# Mutating a minibinder against a phosphate acetyl/butaryl transferase domain-containing protein

The target is a phosphate acetyl/butaryl transferase domain-containing protein from Candidatus Saccharibacteria.

Target sequence: MKRIVFPEINHPYAQEAIKLAKQKFPDFEAIGADNLEHACAAVKAGVADSMIAGIDYTSRDVILAARDIIGVKNPRQLEKPTFSASFIFTKENKATPLGQSVFILGDAAACKHPSFDQLYDITLETHETATKYFKYLDNNSTDSALNNFLTPRIAMLSFSTLGSGGKDETISLTQTVVEKVRETHPEILIDGEMQLDAAINPRVGEKKAPNSPVAGYANILIVPDLNSGNILYKAMEQFGNFTAAGPILQGFNAPVSDLSRGSTVEDILAVIEAELALCNS

Starting binder: GDYSSYSAEEAEKIIKLFLKSNDPDELIDAADALMEYAKKAPGKAKKIERYARKLRANMRENAAKSNALVNSGADLYQALKKNGLDVDRDS

Modelled complex:
């Protein structure tokens, strides 16, 4: 049984989403707390496995409470720890020319202009989120063909594909992150810098990056800045008709999600599933 | 409940009485008694930590019944951690 604490459990939208989630997810239990600080402390204490908050609480209050009480991992012991957020995009049917229906986008919420250290950590944090979520999907599916779409493949997104954009600081930064991740984590399938179509469309990927283990098949998308992340997120939701679960907070000692103040019952339900996937690791 | 007038021995009897309860109010009383026991028997750190782990496990099983129980678990953790006890979720 996985226990998610909702400091806003009495909100009508939370109640409806919890009711639907109990019907859909047999390993799910909702618990309440009187305030945000008690909810975070319950997660830290291990009374709850994760927290979902932010229907009425501001994102700032949720993030600060999670940072101050639950804490950040900070495995590289940086003076300023990196935390980030991802969005998990799902579509029930065919979503791309390849038929992919799941993408993980990072970071679309926290770092306006990430430094090398931030972009490196965002990449690893988003990979961890994606790996846990893909494992959850694999464990809840009988379709062996799904495995080709669930192997984590990271594209570091750009306006450029493998140098086609010429000299640029964001291209150099992205290439340096790709090199460092390959050096520190040789098991991770990563490539970049890469245009979005080269990343997700097999024909374009074969033409623009024929030797890439990622091009045409990416399911983890890392953006160079907040502006591009927010625009892509909205385009996927508004034009692509994806369901977006997020923002899913990353870099914390336990799974935490910060809901948007316009979140629907469907949005909350999608975040519940994402948090359950993250608790099962 | 308020166990500030209890001796360490009296507080420990309350802990043992309610530690395995399925009633949220009894579990809250066990948590309150454990916080008082920790104040009055600080040399019993390993025993206090064992009580806290067992109480946490039972609080988890009953947490959906009461917000007050969830809050009590959070308050217990904070009080014991402030006293330097090893009560992290991973310990």
């Amino acid at each position: 049984m996985k226990r998610i604490v909702f400091p806003e459990i009495n909100h009508p939208y939370a109640q409806e989403a919890i009711k639907l989630a109990k019907q859909k997810f047999p390993d799910f239990e909702a618990i309440g707390a009187d305030n945000l600080e008690h909810a975070c402390a319950a997660v830290k204490a291990g009374v709850a496995d994760s927290m979902i908050a932010g229907i009425d609480y501001t994102s700032r209050d949720v993030i600060l409470a999670a940072r101050d009480i639950i804490g950040v991992k900070n495995p590289r012991q940086l003076e300023k720890p990196t935390f980030s957020a991802s969005f998990i995009f799902t579509k029930e049917n065919k979503a791309t020319p390849l038929g992919q229906s799941v993408f993980i986008l990072g970071d679309a919420a926290a770092c306006k202009h990430p430094s090398f250290d931030q972009l490196y950590d965002i990449t690893l944090e988003t990979h961890e989120t994606a790996t846990k979520y893909f494992k959850y999907l694999d464990n809840n599916s009988t379709d062996s063909a799904l495995n080709n779409f669930l192997t984590p493949r990271i594209a570091m997104l750009s306006f450029s594909t493998l140098g086609s954009g010429g000299k640029d600081e964001t291209i150099s930064l992205t290439q340096t992150v790709v090199e460092k991740v390959r050096e520190t984590h040789p098991e991770i399938l990563i490539d970049g810098e890469m245009q979005l179509d080269a990343a997700i469309n097999p024909r374009v990927g074969e033409k623009k990056a024929p030797n890439s283990p990622v091009a045409g098949y990416a399911n983890i998308l890392i953006v160079p800045d907040l502006n591009s992340g927010n625009i892509l997120y909205k385009a996927m939701e508004q034009f692509g008709n994806f369901t977006a679960a997020g923002p899913i907070l990353q870099g914390f000692n336990a799974p935490v999600s910060d809901l948007s103040r316009g979140s629907t019952v469907e949005d909350i339900l999608a975040v519940i599933e994402a948090e359950l996937a993250l608790c099962n690791s | 409940g308020d166990y500030s007038s209890y001796s360490a021995e009296e507080a420990e009897k309350i802990i043992k009485l309610f530690l395995k309860s399925n009633d949220p109010d009894e579990l809250i009383d066990a948590a309150d008694a454990l916080m008082e026991y920790a104040k009055k028997a600080p040399g019993k750190a390993k025993k206090i930590e064992r009580y806290a782990r067992k109480l946490r496990a039972n609080m988890r099983e009953n947490a959906a019944k009461s917000n007050a129980l969830v809050n009590s678990g959070a308050d217990l953790y904070q009080a014991l951690k402030k006293n330097g006890l090893d009560v992290d979720r991973d310990s």

All structures and binding changes here are computed predictions, not laboratory measurements.

## The binder's tail loop and middle helices

Q: Arg89, in the binder's tail loop, forms a salt bridge with target Asp49 and hydrogen bonds to the target backbone at Val43 and Ala48. Does R89V improve binding, or is it a liability?

A: It is a predicted liability against the reference, meaning the best design so far, here the starting binder. The candidate cannot be placed confidently on the target, plausibly because valine's side chain makes none of those polar bonds.

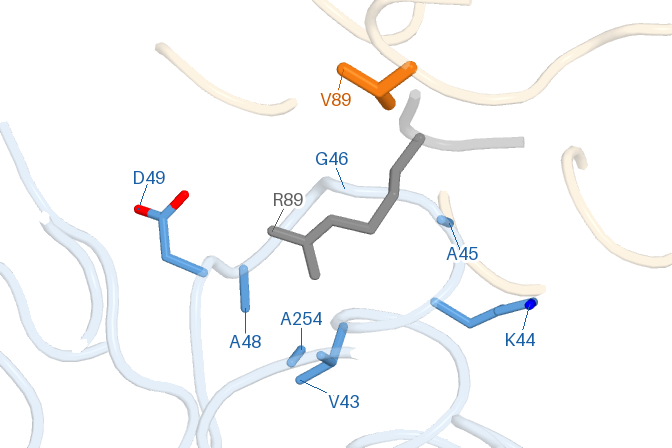
R89V is shown with the old side chain gray, the new one orange, and target residues including Val43, Ala48 and Asp49 blue. Dashes in these pictures mark polar contacts in a single prediction; the text counts only contacts that most of the models share.

Q: Binder Ala63, in helix 3, rests against target Ile31. Suppose A63I is introduced. What happens to binding?

A: It is predicted to weaken greatly. No reliable complex emerges, suggesting that a branched side chain does not fit where alanine's methyl group sits.

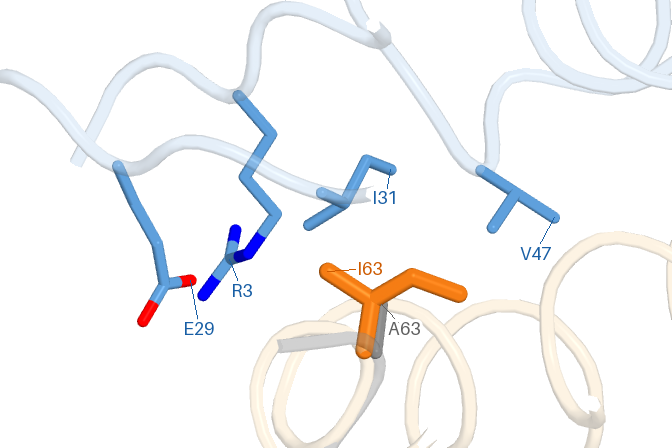
A63I is overlaid on the reference pose beside target Arg3, Glu29, Ile31 and Val47.

Q: Binder Asp29, in helix 2, has no consistent target contact, while Arg89 pairs with target Asp49. Is D29S with R89D favourable or unfavourable?

A: Strongly unfavourable in the prediction. The binder's placement becomes uncertain. Repulsion from target Asp49 is a likely cause, though the two mutations are not separated.

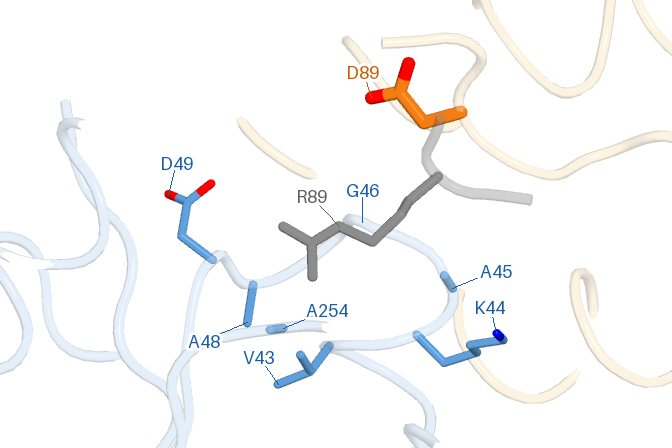
R89D is shown with target Lys44, Gly46 and Asp49.

## Along binder helix 4

Q: Binder Gln78 only grazes target Ala41. Consider Q78L. Does it raise, lower or preserve binding?

A: It raises predicted binding greatly, and this candidate becomes the reference. Leu78 lies against Glu37 and Ala41 on a target helix, probably burying their nonpolar carbons. Binder Tyr77 also reaches Ala41, and binder Asn71 and Arg60 gain hydrogen bonds to the target's His38 and Met1 backbone, respectively.

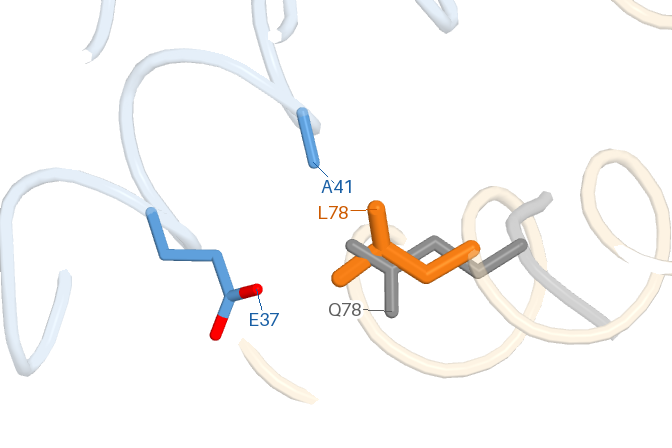
Q78L is shown with target Glu37 and Ala41.

Q: Binder Asn67 touches Gly32 on a target strand and hydrogen-bonds to its backbone. Is binding diminished in the N67I candidate?

A: No; predicted binding is enhanced, and N67I joins Q78L in the reference. Ile67 covers target Gly32 and Ala33. Nonpolar packing over these small residues apparently outweighs the lost hydrogen bond.

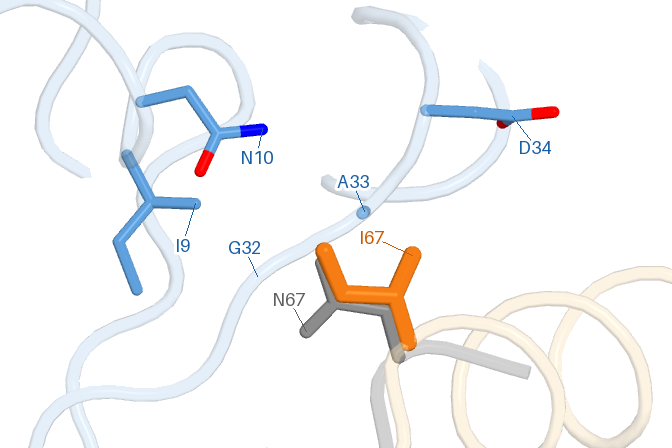
N67I is shown with target Ile9, Gly32 and Ala33.

## Around the target's Asp49 and Ile31

Q: Binder Arg60, in helix 3, forms a salt bridge with target Asp49 and hydrogen-bonds to the target backbone at Met1 and Gly46, but lies near the target's positive Arg3. Can R60H be regarded as beneficial?

A: No, it is predicted to be highly detrimental. His60 hydrogen-bonds to Asp49, but the salt bridge and the bonds to Met1 and Gly46 disappear, as does binder Glu61's salt bridge with Arg3. Arginine's reach and charge seem worth any repulsion.

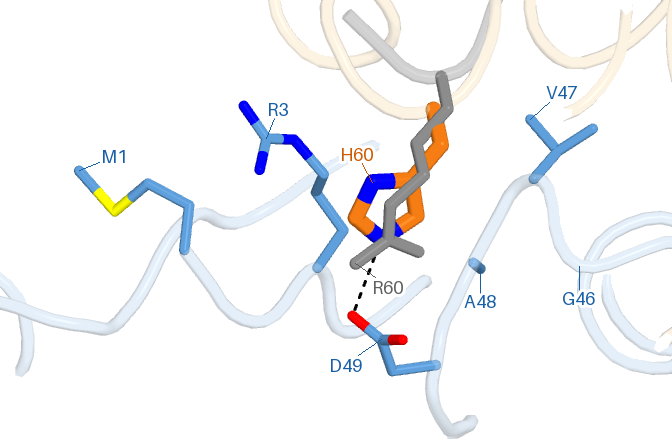
R60H is shown with target Met1, Arg3 and Asp49.

Q: In binder helix 4, Val70 sits on target Ile31, Gly32 and Ala33, while Asn71 hydrogen-bonds to the target's His38 and Asp34 backbone. Does V70L with N71R improve binding, or is it a liability?

A: The pair is a severe predicted liability, leaving no dependable binding arrangement. Both side chains grow and may crowd a close fit, but either could be responsible.

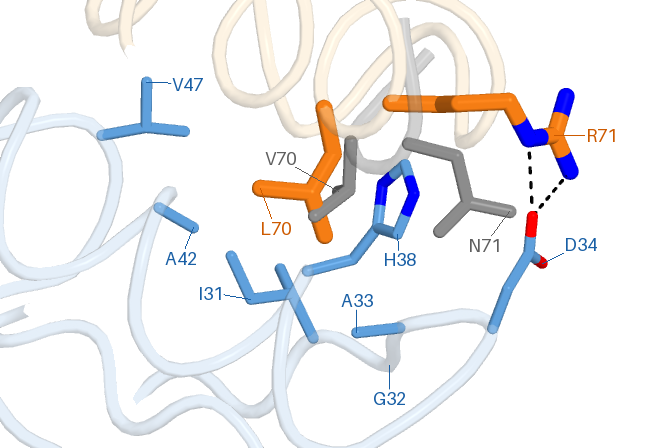
V70L and N71R are shown with target Ile31, Gly32, Asp34 and His38.

Q: Binder Arg89 now touches target Lys44 and Gly46 and hydrogen-bonds to the target backbone at Lys44 and Asp49. Suppose R89E is introduced. What happens to binding?

A: It is expected to weaken sharply. Glu89 keeps only the Gly46 contact, and binder Asp88 loses its salt bridge with Lys44. Glutamate's side chain cannot donate arginine's hydrogen bonds and is probably repelled by Asp49.

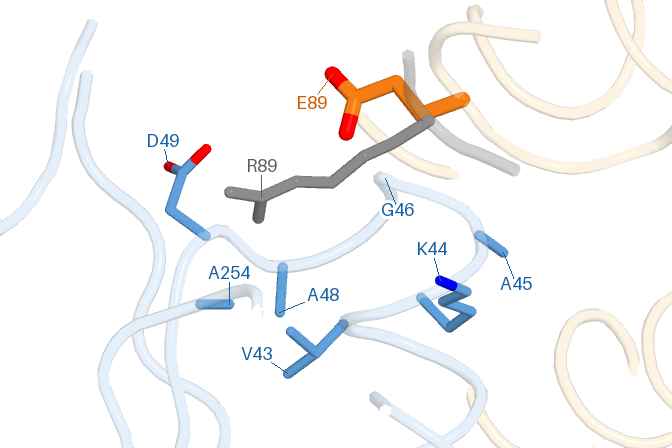
R89E is shown with target Lys44, Gly46 and Asp49.

Q: Besides its polar bonds, binder Arg60 leans on target Arg3 and Val47. Is R60F favourable or unfavourable?

A: Very unfavourable, as modelled. Phe60 keeps that packing and also rests on target Gly46, but loses the Asp49 salt bridge and the hydrogen bonds to Met1 and Gly46. An aromatic surface appears unable to replace them.

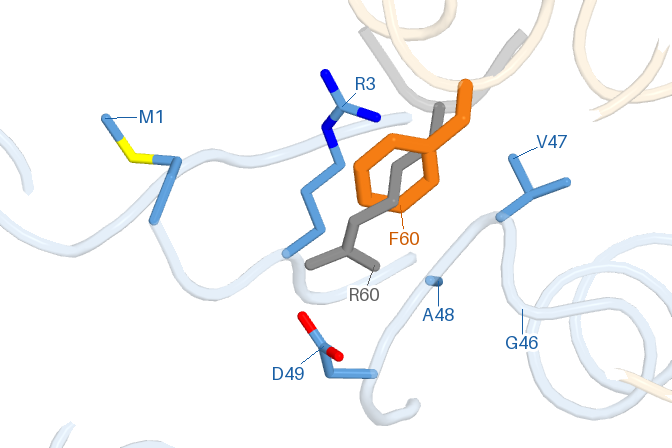
R60F is shown with target Arg3, Gly46 and Val47.

Q: Binder Ala63 contacts target Ile31, and binder Leu78 contacts target Glu37 and Ala41. Consider A63L with L78H. Does the pair raise, lower or preserve binding?

A: It lowers predicted binding steeply, and the candidate finds no convincing position. Leucine may crowd position 63, as suspected for isoleucine, while histidine may spoil the nonpolar contact at 78. Their shares of the loss are unknown.

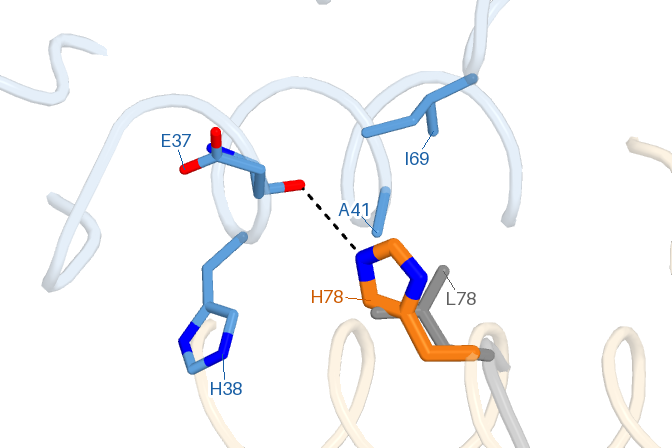
L78H is shown with target Glu37, His38 and Ala41.

Q: Binder Arg89 holds the tail against target Lys44, Gly46 and Asp49. Is binding diminished in the R89K candidate?

A: Yes, predicted binding is diminished. Lys89 makes no lasting target contact. Positive charge alone seems insufficient without arginine's broad, hydrogen-bonding guanidinium group.

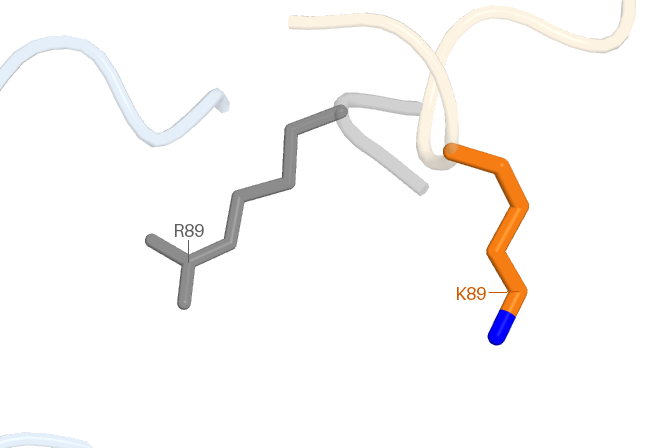
R89K is shown with the reference binder overlaid on the new pose and no target residues drawn.

Q: Binder Val70 lies against the target strand from Ile31 to Ala33. Can V70W be regarded as beneficial?

A: No, it is computed to be very detrimental. No trustworthy complex is found, probably because tryptophan's large ring cannot fit between helix and strand.

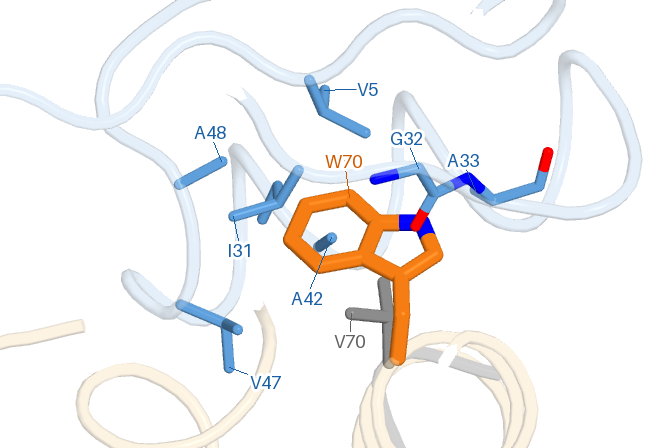
V70W is overlaid on the reference pose beside target Ile31, Gly32, Ala33 and Val47.

Q: Binder Arg60 reaches target Met1, Gly46 and Asp49 with its polar tip. Does R60L improve binding, or is it a liability?

A: It is a major predicted liability. Leu60 still touches target Arg3 and Val47 but makes no polar bonds to the target. As with histidine and phenylalanine, losing arginine's network is the likely cost.

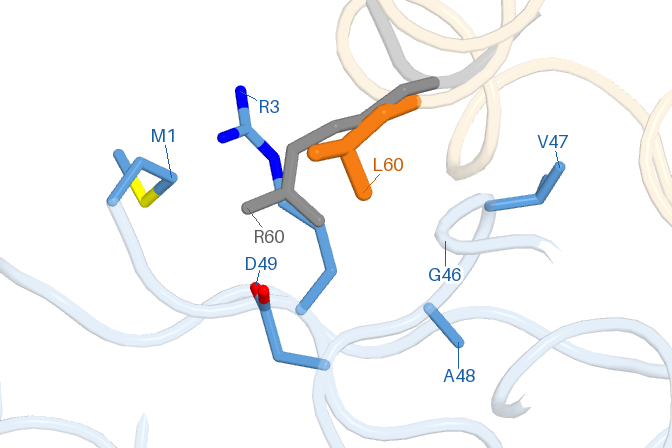
R60L is shown with target Arg3, Val47 and Asp49.

## Binder helix 3 and the tail

Q: Binder Arg56, in helix 3, touches target Ala45 and Gly46 and hydrogen-bonds to the Ala45 backbone. Binder Asp88, in the tail, forms a salt bridge with target Lys44. Suppose R56F and D88A are introduced together. What happens to binding?

A: It is predicted to improve, and both mutations enter the reference. Phe56 settles on target Ala45 and Val47, binder Met59 also reaches Val47, and Ala88 still touches Lys44. Covering this nonpolar patch may outweigh the lost polar bonds, although neither mutation can be credited alone.

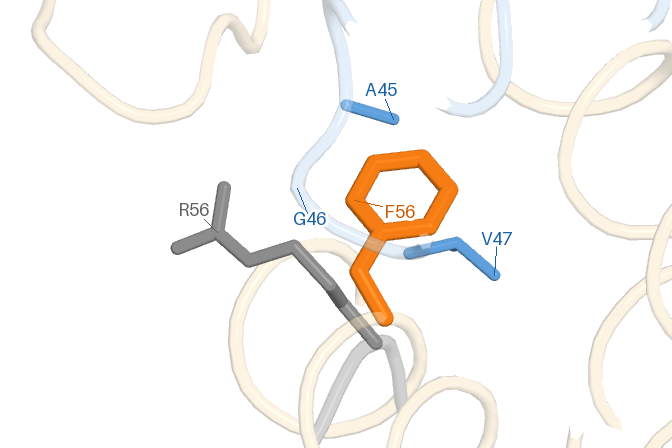
R56F is shown with target Ala45, Gly46 and Val47.

Q: Binder Glu61, in helix 3, forms a salt bridge with target Arg3. Is E61R favourable or unfavourable?

A: Neither; it looks neutral in the prediction, and the reference keeps Glu61. Arg61 only brushes Arg3. The salt bridge may contribute little, and the flexible arginine can perhaps turn away from the like charge.

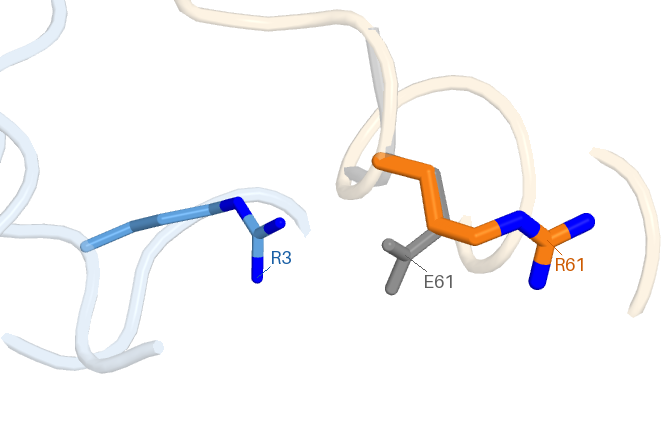
E61R is shown with target Arg3.

## The whole interface

The best design carries R56F, N67I, Q78L and D88A, and is predicted to bind far better than the starting binder.

Final binder: GDYSSYSAEEAEKIIKLFLKSNDPDELIDAADALMEYAKKAPGKAKKIERYARKLFANMRENAAKSIALVNSGADLYLALKKNGLDVARDS

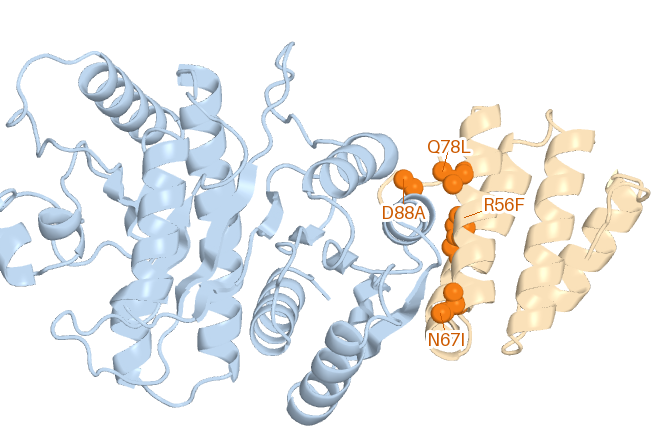
The final complex shows the target in pale blue and the binder in pale orange, with side chains that differ from the start as orange spheres.

The predictions favour nonpolar side chains along binder helix 4: leucine at 78 against target Glu37 and Ala41, and isoleucine at 67 over target Gly32 and Ala33. They also favour phenylalanine at 56 on target Ala45 and Val47, tested only alongside alanine at 88.

Near target Asp49, they favour arginine at binder positions 60 and 89, where every replacement tried fares worse. Binder Asn71 and Asp75 hydrogen-bond to target His38, though neither is tested alone, and position 61 tolerates a charge reversal.

They argue against enlarging binder Ala63 or Val70 beside target Ile31, placing an acid at 89, or trading Arg60's polar bonds for packing alone.